Designing a nanobody against the Thermoproteus UPF0248 protein B7L68_05985

The target, UPF0248 protein B7L68_05985 from Thermoproteus: MGHTPRSSGRSSARGRLLRPDAGTSVNPIRGILNKLRWTGQRGSIVYVNRGSPGDLAEISTEELAEIGHGGFTTKSGAYIPYHRVVEIRDGEGKVLLKRRR

The starting binder, a nanobody (VHH): QVQLQESGGGLVQAGGSLRLSCAASGRTSSILAMGWFRQAPGKEREFVATISWSLGNTYYTDSVKGRFTISRDNAKNTVYLQMNSLKPDDTAVYYCAADPRGRPYNIDESDYDYWGQGTQVTVSS

Co-folded model of the target and the binder:
Amino acid sequence: MGHTPRSSGRSSARGRLLRPDAGTSVNPIRGILNKLRWTGQRGSIVYVNRGSPGDLAEISTEELAEIGHGGFTTKSGAYIPYHRVVEIRDGEGKVLLKRRR
Amino acid sequence: QVQLQESGGGLVQAGGSLRLSCAASGRTSSILAMGWFRQAPGKEREFVATISWSLGNTYYTDSVKGRFTISRDNAKNTVYLQMNSLKPDDTAVYYCAADPRGRPYNIDESDYDYWGQGTQVTVSS
Repeated sequence: MGHTPRSSGRSSARGRLLRPDAGTSVNPIRGILNKLRWTGQRGSIVYVNRGSPGDLAEISTEELAEIGHGGFTTKSGAYIPYHRVVEIRDGEGKVLLKRRR
Repeated sequence: QVQLQESGGGLVQAGGSLRLSCAASGRTSSILAMGWFRQAPGKEREFVATISWSLGNTYYTDSVKGRFTISRDNAKNTVYLQMNSLKPDDTAVYYCAADPRGRPYNIDESDYDYWGQGTQVTVSS
């Protein structure tokens, strides 16, 4: 019965040519931040930051400089590793990622 | 892009209380923190209190701790400053400010892009 899709069944055996070089451990936070940047959306990031009230801080994605493999840098020169990130919202305040610290 | 309107200032005797309000309009979804500053005659404008919009964390200058409480109502896009046990030294124009950029908090005016016009608070002895 129609279990077989009509798709060509094209093998992705050459996926290494079609796949971006994502490495073996691309952090999903990096993907979310890059998507916000490429779509021109402003968002916000909440991260663990000792010394801030409640040991948390929040920064606009417009303050990001580089979005790296293990974390991001800010225009002020700080480096924030992804494991410190606890929440990301888009420009309308919708939660895109939230995780337990 | 964000407009701020303060209200609630006035004249009060020492020991009294006032509650300031600051309503935000415009692109309010961009606000990450809101704060209060004040400027007494002949003095530089100084930080009073700040509150994180999404986190709700607060921070106060030492001279108002225990007497002033900043709070927010995100549904109304409004920040409040409850000022109790007022002293003549609290006399100033109070300004509401909004921070759309964020970063580890500091008490610097340069972290706030949007400002209200100010409301006068006068505390008589």

Residues are numbered sequentially along each chain, without an antibody scheme. The site centres on the target's strand from L56 to S60, together with V46 in another strand, E63 in a helix, and loops carrying R42 and P53.

In the starting binder, L32 of CDR1 lies against target E58, I59 and S60. From CDR2, S54 hydrogen-bonds to target E58, L55 rests against V46 and L56, and N57 bonds to the backbone of P53. R101 of CDR3 meets target S60 and E63, while the backbones of binder S30 and P100 hydrogen-bond to target R42. All structures and outcomes here are computed, and none has been confirmed by experiment. Each trial is compared with the baseline, the best design up to that point.

1. Is there reason to worry that S30W/Y105Q might wreck binding? No, it should enhance it, and the variant becomes the baseline. In CDR1, W30 keeps serine's backbone hydrogen bond to target R42 and adds close contact with that residue. In CDR3, Y105 only grazes target S52, whereas Q105 hydrogen-bonds to the backbone of target G51. Either gain could matter, and the trial does not separate them.

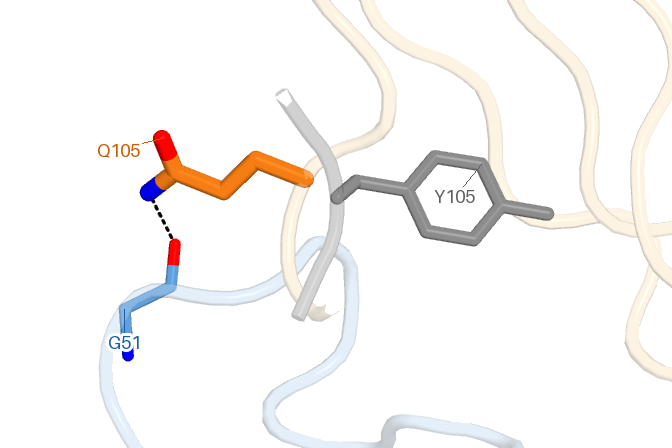
Y105Q beside target G51, with the old side chain gray, the new one orange and the target's residues blue. Only one of the repeated predictions is pictured each time, with dashes for its possible hydrogen bonds; only those that persist from model to model count as bonds in the text.

2. Does G102S weaken binding? Yes, it is predicted to weaken it greatly, so glycine stays. This CDR3 residue brushes target E58 and I59, and with serine the binder can no longer be placed reliably. There may be little room for a side chain, or the loop may need backbone angles that glycine adopts most easily.

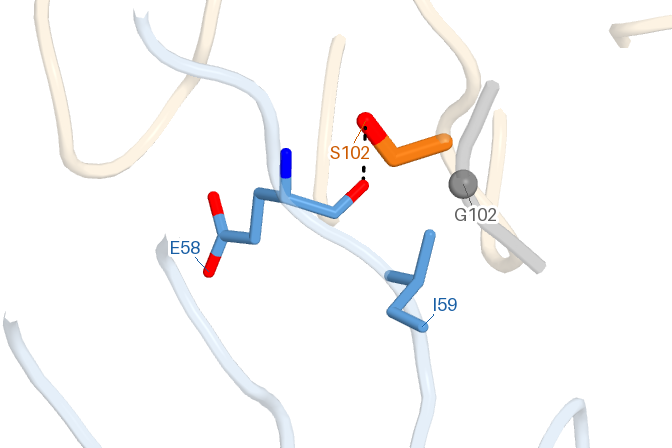
G102S with target E58 and I59.

3. Does N57D/G102H leave the design binding better or worse than the baseline? Far worse, by prediction, and neither replacement is kept. N57 in CDR2 lies against target P53 and hydrogen-bonds to its backbone, while G102 skims the target strand. The variant's position is uncertain. Aspartate lacks asparagine's side-chain hydrogen-bond donor, but losing G102 is already costly in trial 2, so the effect of N57D itself is unknown.

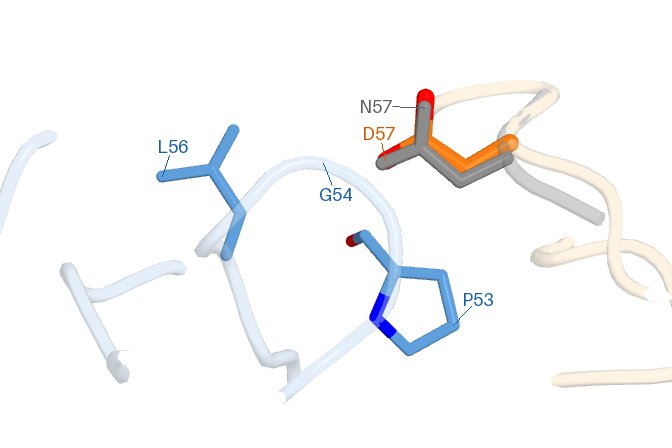
N57D with target P53, G54 and L56.

4. Would the nanobody bind better or worse after R101W? Much worse, the modelling suggests, so arginine remains. R101 forms a backbone-to-backbone hydrogen bond with target S60 and leans against target E63, whereas the tryptophan variant has no dependable binding geometry. A flexible, positive side chain plausibly suits that acidic neighbour better than a bulky, neutral ring system.

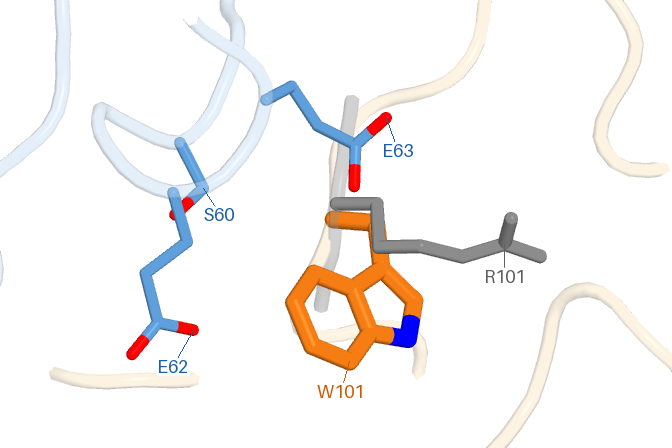
R101W with target S60, E62 and E63.

5. Is binding to the target enhanced by L32Y? No, predicted binding is sharply diminished, and the baseline stands. L32 nestles against target E58, I59 and S60 at the centre of the site. With tyrosine, no trustworthy arrangement of the complex emerges. The longer, rigid ring may not fit the space that leucine fills against the strand.

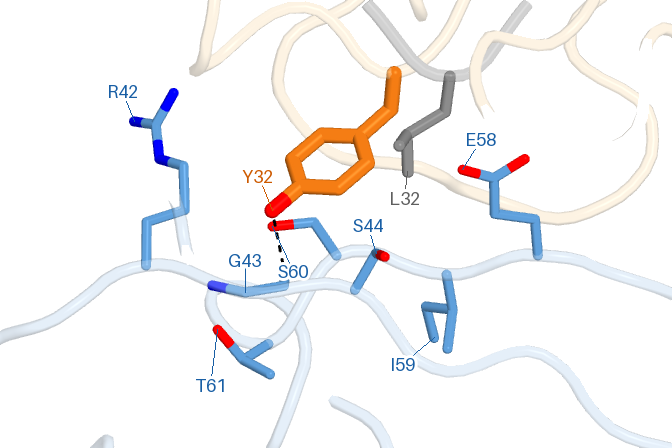
L32Y with target R42 to S44 and E58 to T61.

6. Assume L32H/Y59W is introduced. Is binding predicted to drop? Yes, steeply, and both replacements are discarded. The variant gives up leucine's contact with the target strand and enlarges Y59, a CDR2 residue in slight contact with target P53. Its own contacts cannot be read with confidence. Trial 5 makes the loss of L32 a likely contributor, though Y59W may share the blame.

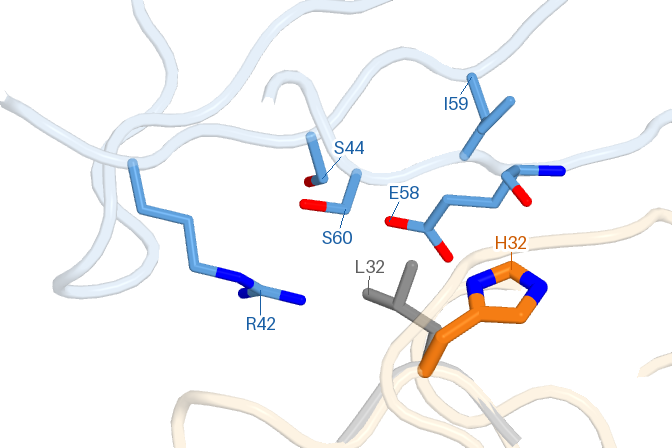
L32H laid onto the earlier design's pose, with target R42, S44 and E58 to S60.

7. Should one fear that P100E spoils binding? No, binding is expected to improve, and E100 joins the baseline. Both residues at this CDR3 position hydrogen-bond to target R42 through their backbone. The contacts change elsewhere: binder W30 gains target E62, binder Y59 settles against target P53, and binder S29 loses a hydrogen bond to the backbone of target G91. Removing proline's constraint may let the binder reseat, and a negative charge near R42 may help, although no salt bridge appears.

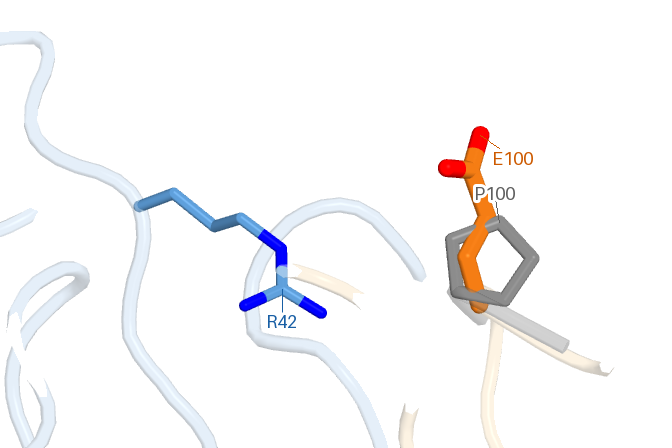
P100E with target R42.

8. Does Y59R/E100L loosen binding? No, predicted binding looks about the same, and the baseline is unchanged. R59 retains tyrosine's contact with target P53 and adds a hydrogen bond to the backbone of target G51. L100 preserves the backbone bond to target R42. However, binder W30 loses target E62, and binder Q105 no longer fits closely against G51. Gains and losses may be cancelling.

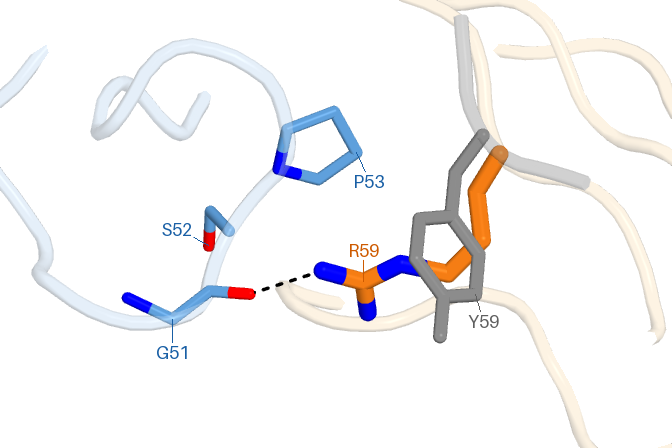
Y59R with target G51, S52 and P53.

9. Is binding better or worse than the baseline's with S29Q/Y59R? Better, as computed, and both replacements are carried forward. R59 again contacts target P53 and bonds to the G51 backbone. In CDR1, S29 just reaches target R42 and G91, while Q29 makes no lasting contact. Binder W30 gains target G91 but loses E62 and its backbone bond to R42. The new bond from R59 is a plausible benefit, but the difference from trial 8 could reflect Q29, the retained E100, or both.

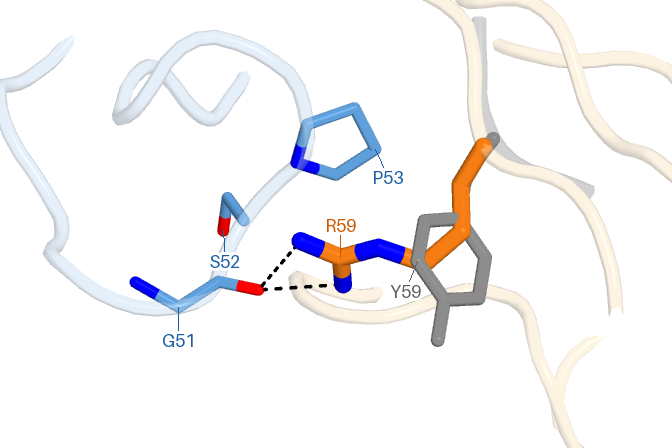
Y59R beside the target loop residues G51, S52 and P53.

10. Would binding be better or worse after P104Y? Far worse, according to the prediction, so proline stays. At this CDR3 position, proline and tyrosine make the same backbone hydrogen bond to target S52, and the contacts do not explain the loss. One possibility is that proline's ring holds the loop in a useful shape.

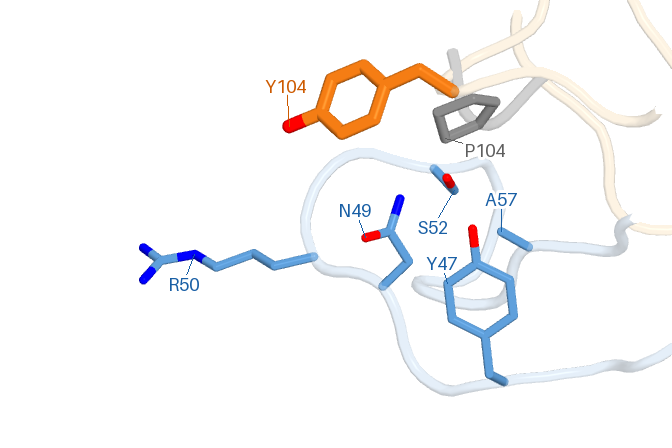
P104Y with target Y47, N49, R50, S52 and A57.

11. Does the L32D/S54E variant enhance binding? No, modelled binding is greatly diminished, and the baseline holds. L32 covers target E58 to S60 and S54 hydrogen-bonds to target E58, but the variant has no well-defined placement. Both replacements put negative charge where the binder meets that glutamate, so repulsion is a reasonable inference, alongside the loss of leucine's nonpolar surface.

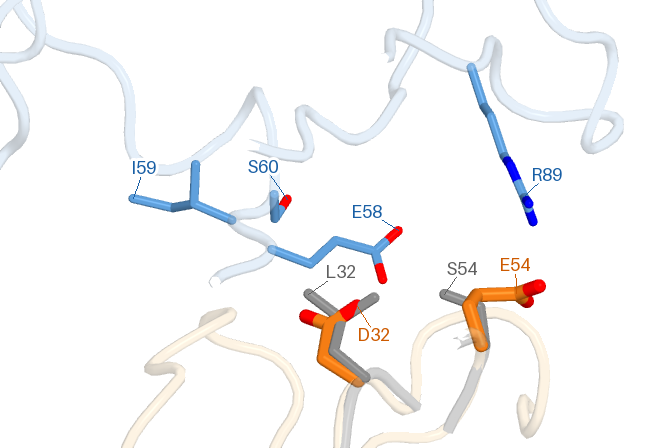
L32D/S54E laid onto the earlier design's pose, with target E58, I59, S60 and R89.

12. Suppose L55S/E100P is made. Is binding predicted to fall? Yes, by a wide margin, and neither replacement survives. L55 in CDR2 rests against target V46 and L56, whereas the small, polar serine only grazes L56. P100 keeps the backbone bond to target R42, and binder W30 regains its own while losing target G91. Lost hydrophobic contact probably hurts, but the variant also undoes the favourable replacement of trial 7.

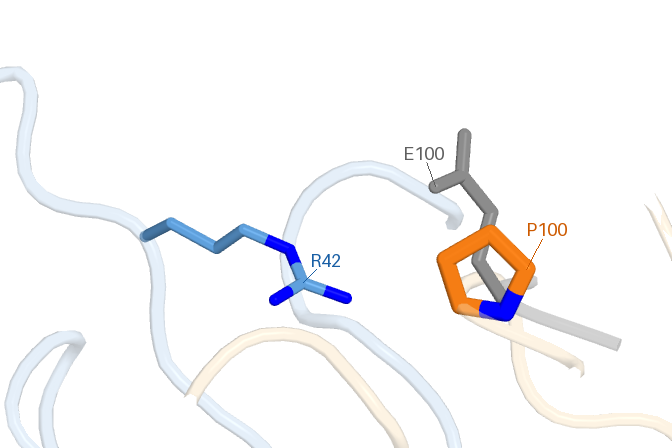
E100P with target R42.

13. Is it a concern that W30H/L32T could ruin binding? Yes, binding is predicted to worsen severely, so the baseline is retained. W30 lies against target R42 and G91, and L32 against the central strand. With both CDR1 residues smaller and more polar, the binder's location becomes unclear. Reduced nonpolar contact could explain this, though the share of each replacement is unknown.

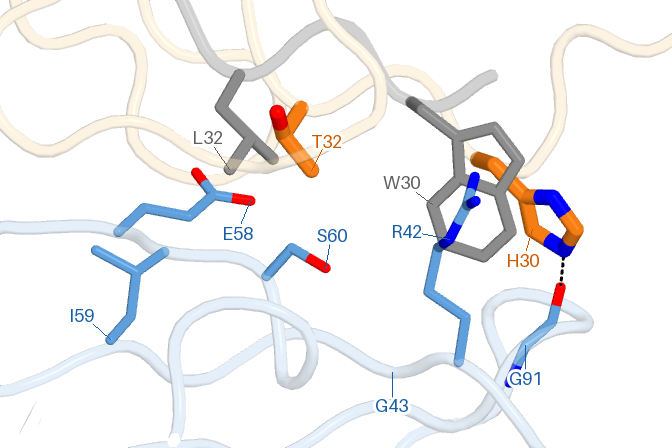
W30H/L32T with target R42, G43, E58 to S60 and G91.

14. Does L32Y/L55F weaken binding? Yes, the computed loss is large, and both leucines stay. Aromatic rings replace the side chains that meet target E58 to S60 and the V46 and L56 patch, and no reliable complex results. L32Y is heavily damaging alone in trial 5, so this says little about phenylalanine at binder position 55.

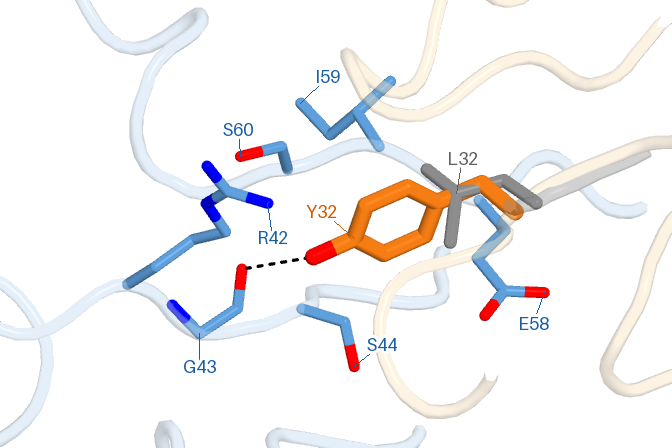
L32Y with target R42 to S44 and E58 to S60.

15. Does R59I leave binding better or worse than the baseline's? Worse, by prediction, so arginine is kept. Isoleucine still touches target P53, but its hydrocarbon side chain cannot hydrogen-bond to the backbone of target G51. Binder N57 also loses contact with target G54. This single replacement supports the inference that arginine's long, polar reach is useful against this loop.

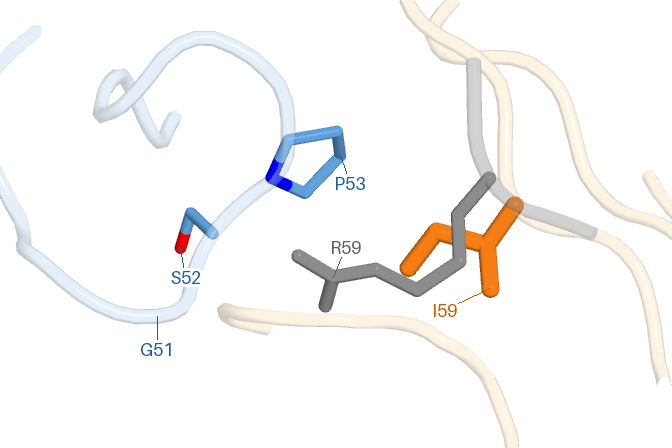
R59I with target G51, S52 and P53.

16. Would the design bind better or worse after W30D/T50I? It is expected to bind far worse, and the pair is dropped. Aspartate removes the broad ring that meets target R42 and G91, while T50 in CDR2 has no persistent target contact to lose. The variant cannot be positioned with confidence. Any attraction between aspartate and R42 seems insufficient to rescue it, though T50I may do harm of its own.

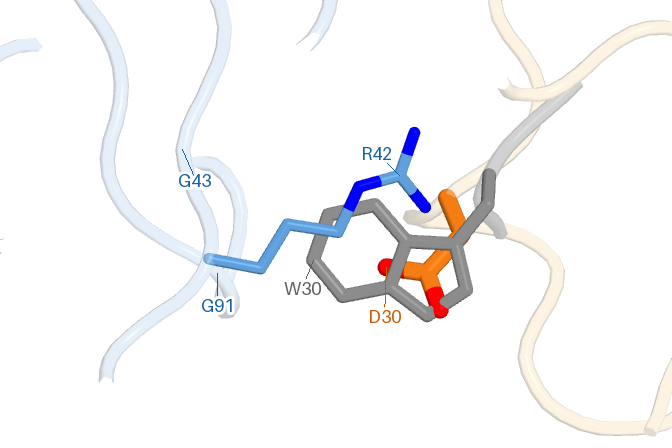
W30D with target R42, G43 and G91.

17. Is binding enhanced by L32F/R101Q? No, it is much diminished in the prediction, and the baseline stays. Phenylalanine replaces the leucine facing the target strand, and glutamine removes the positive charge beside target E63. The new contacts are too uncertain to describe. The result agrees with trials 4 and 5 without showing which replacement costs more.

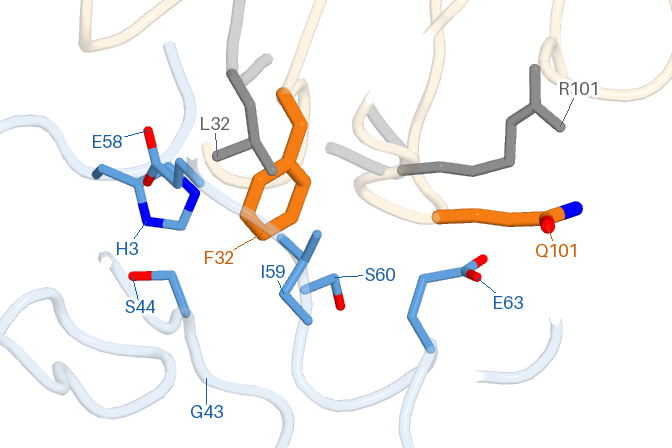
L32F/R101Q with target residues including G43, S44, E58 to S60 and E63.

18. If W30Q is introduced, is binding predicted to drop? Yes, a long way, so tryptophan remains. Q30 still contacts target R42 and restores a backbone hydrogen bond to it, but the contact with target G91 disappears. Tryptophan's broad surface appears to be worth more here than the recovered bond.

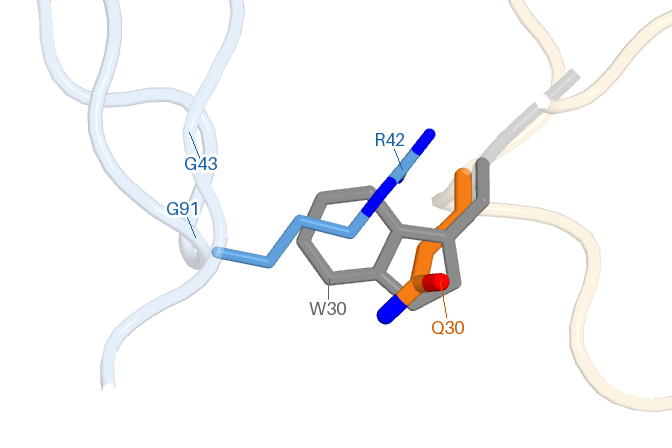
W30Q with target R42, G43 and G91.

The best design overall is the baseline set in trial 9: QVQLQESGGGLVQAGGSLRLSCAASGRTQWILAMGWFRQAPGKEREFVATISWSLGNTRYTDSVKGRFTISRDNAKNTVYLQMNSLKPDDTAVYYCAADERGRPQNIDESDYDYWGQGTQVTVSS

It carries S29Q/S30W/Y59R/P100E/Y105Q and is predicted to bind far better than the starting nanobody, with moderate confidence in the modelled interface.

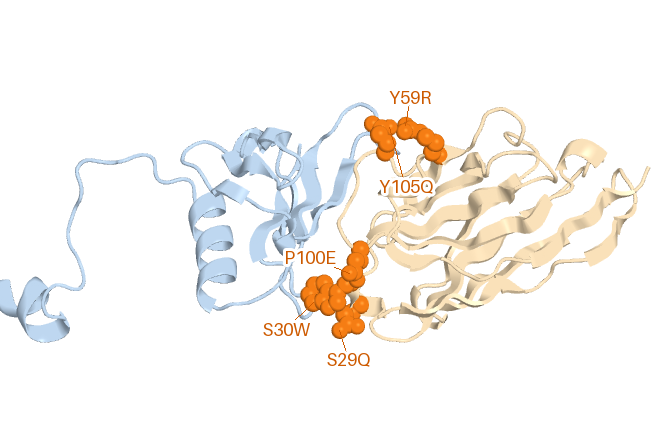
The whole final complex, with the target pale blue, the binder pale orange and the side chains that differ from the start as orange spheres.

Along the target's central strand and the helix after it, the predictions favour keeping binder L32, R101 and G102: a branched, nonpolar side chain against E58 to S60, a flexible positive one beside E63, and glycine where CDR3 skims the strand. Every variant lacking L32 fares far worse, although only tyrosine is tested alone. Binder S54 offers a small hydrogen-bonding group to target E58, and L55 a hydrophobic surface to target V46 and L56, but both are changed only in pairs.

At the target's G51 to G54 loop, the favoured design bonds to the target backbone through binder N57, R59 and Q105, with proline retained at 104. The evidence is most direct for R59 and P104. Near target R42, the predictions favour a broad tryptophan at binder position 30, which also reaches target G91, and glutamate over proline at 100. Binder Q29 has no demonstrated role of its own.

The predictions argue against the aromatic replacements tried at binder positions 32, 101 and 104, against adding a side chain at 102, and against trading W30 for a smaller polar residue or R59 for isoleucine. They also disfavour placing a pair of acidic side chains opposite target E58.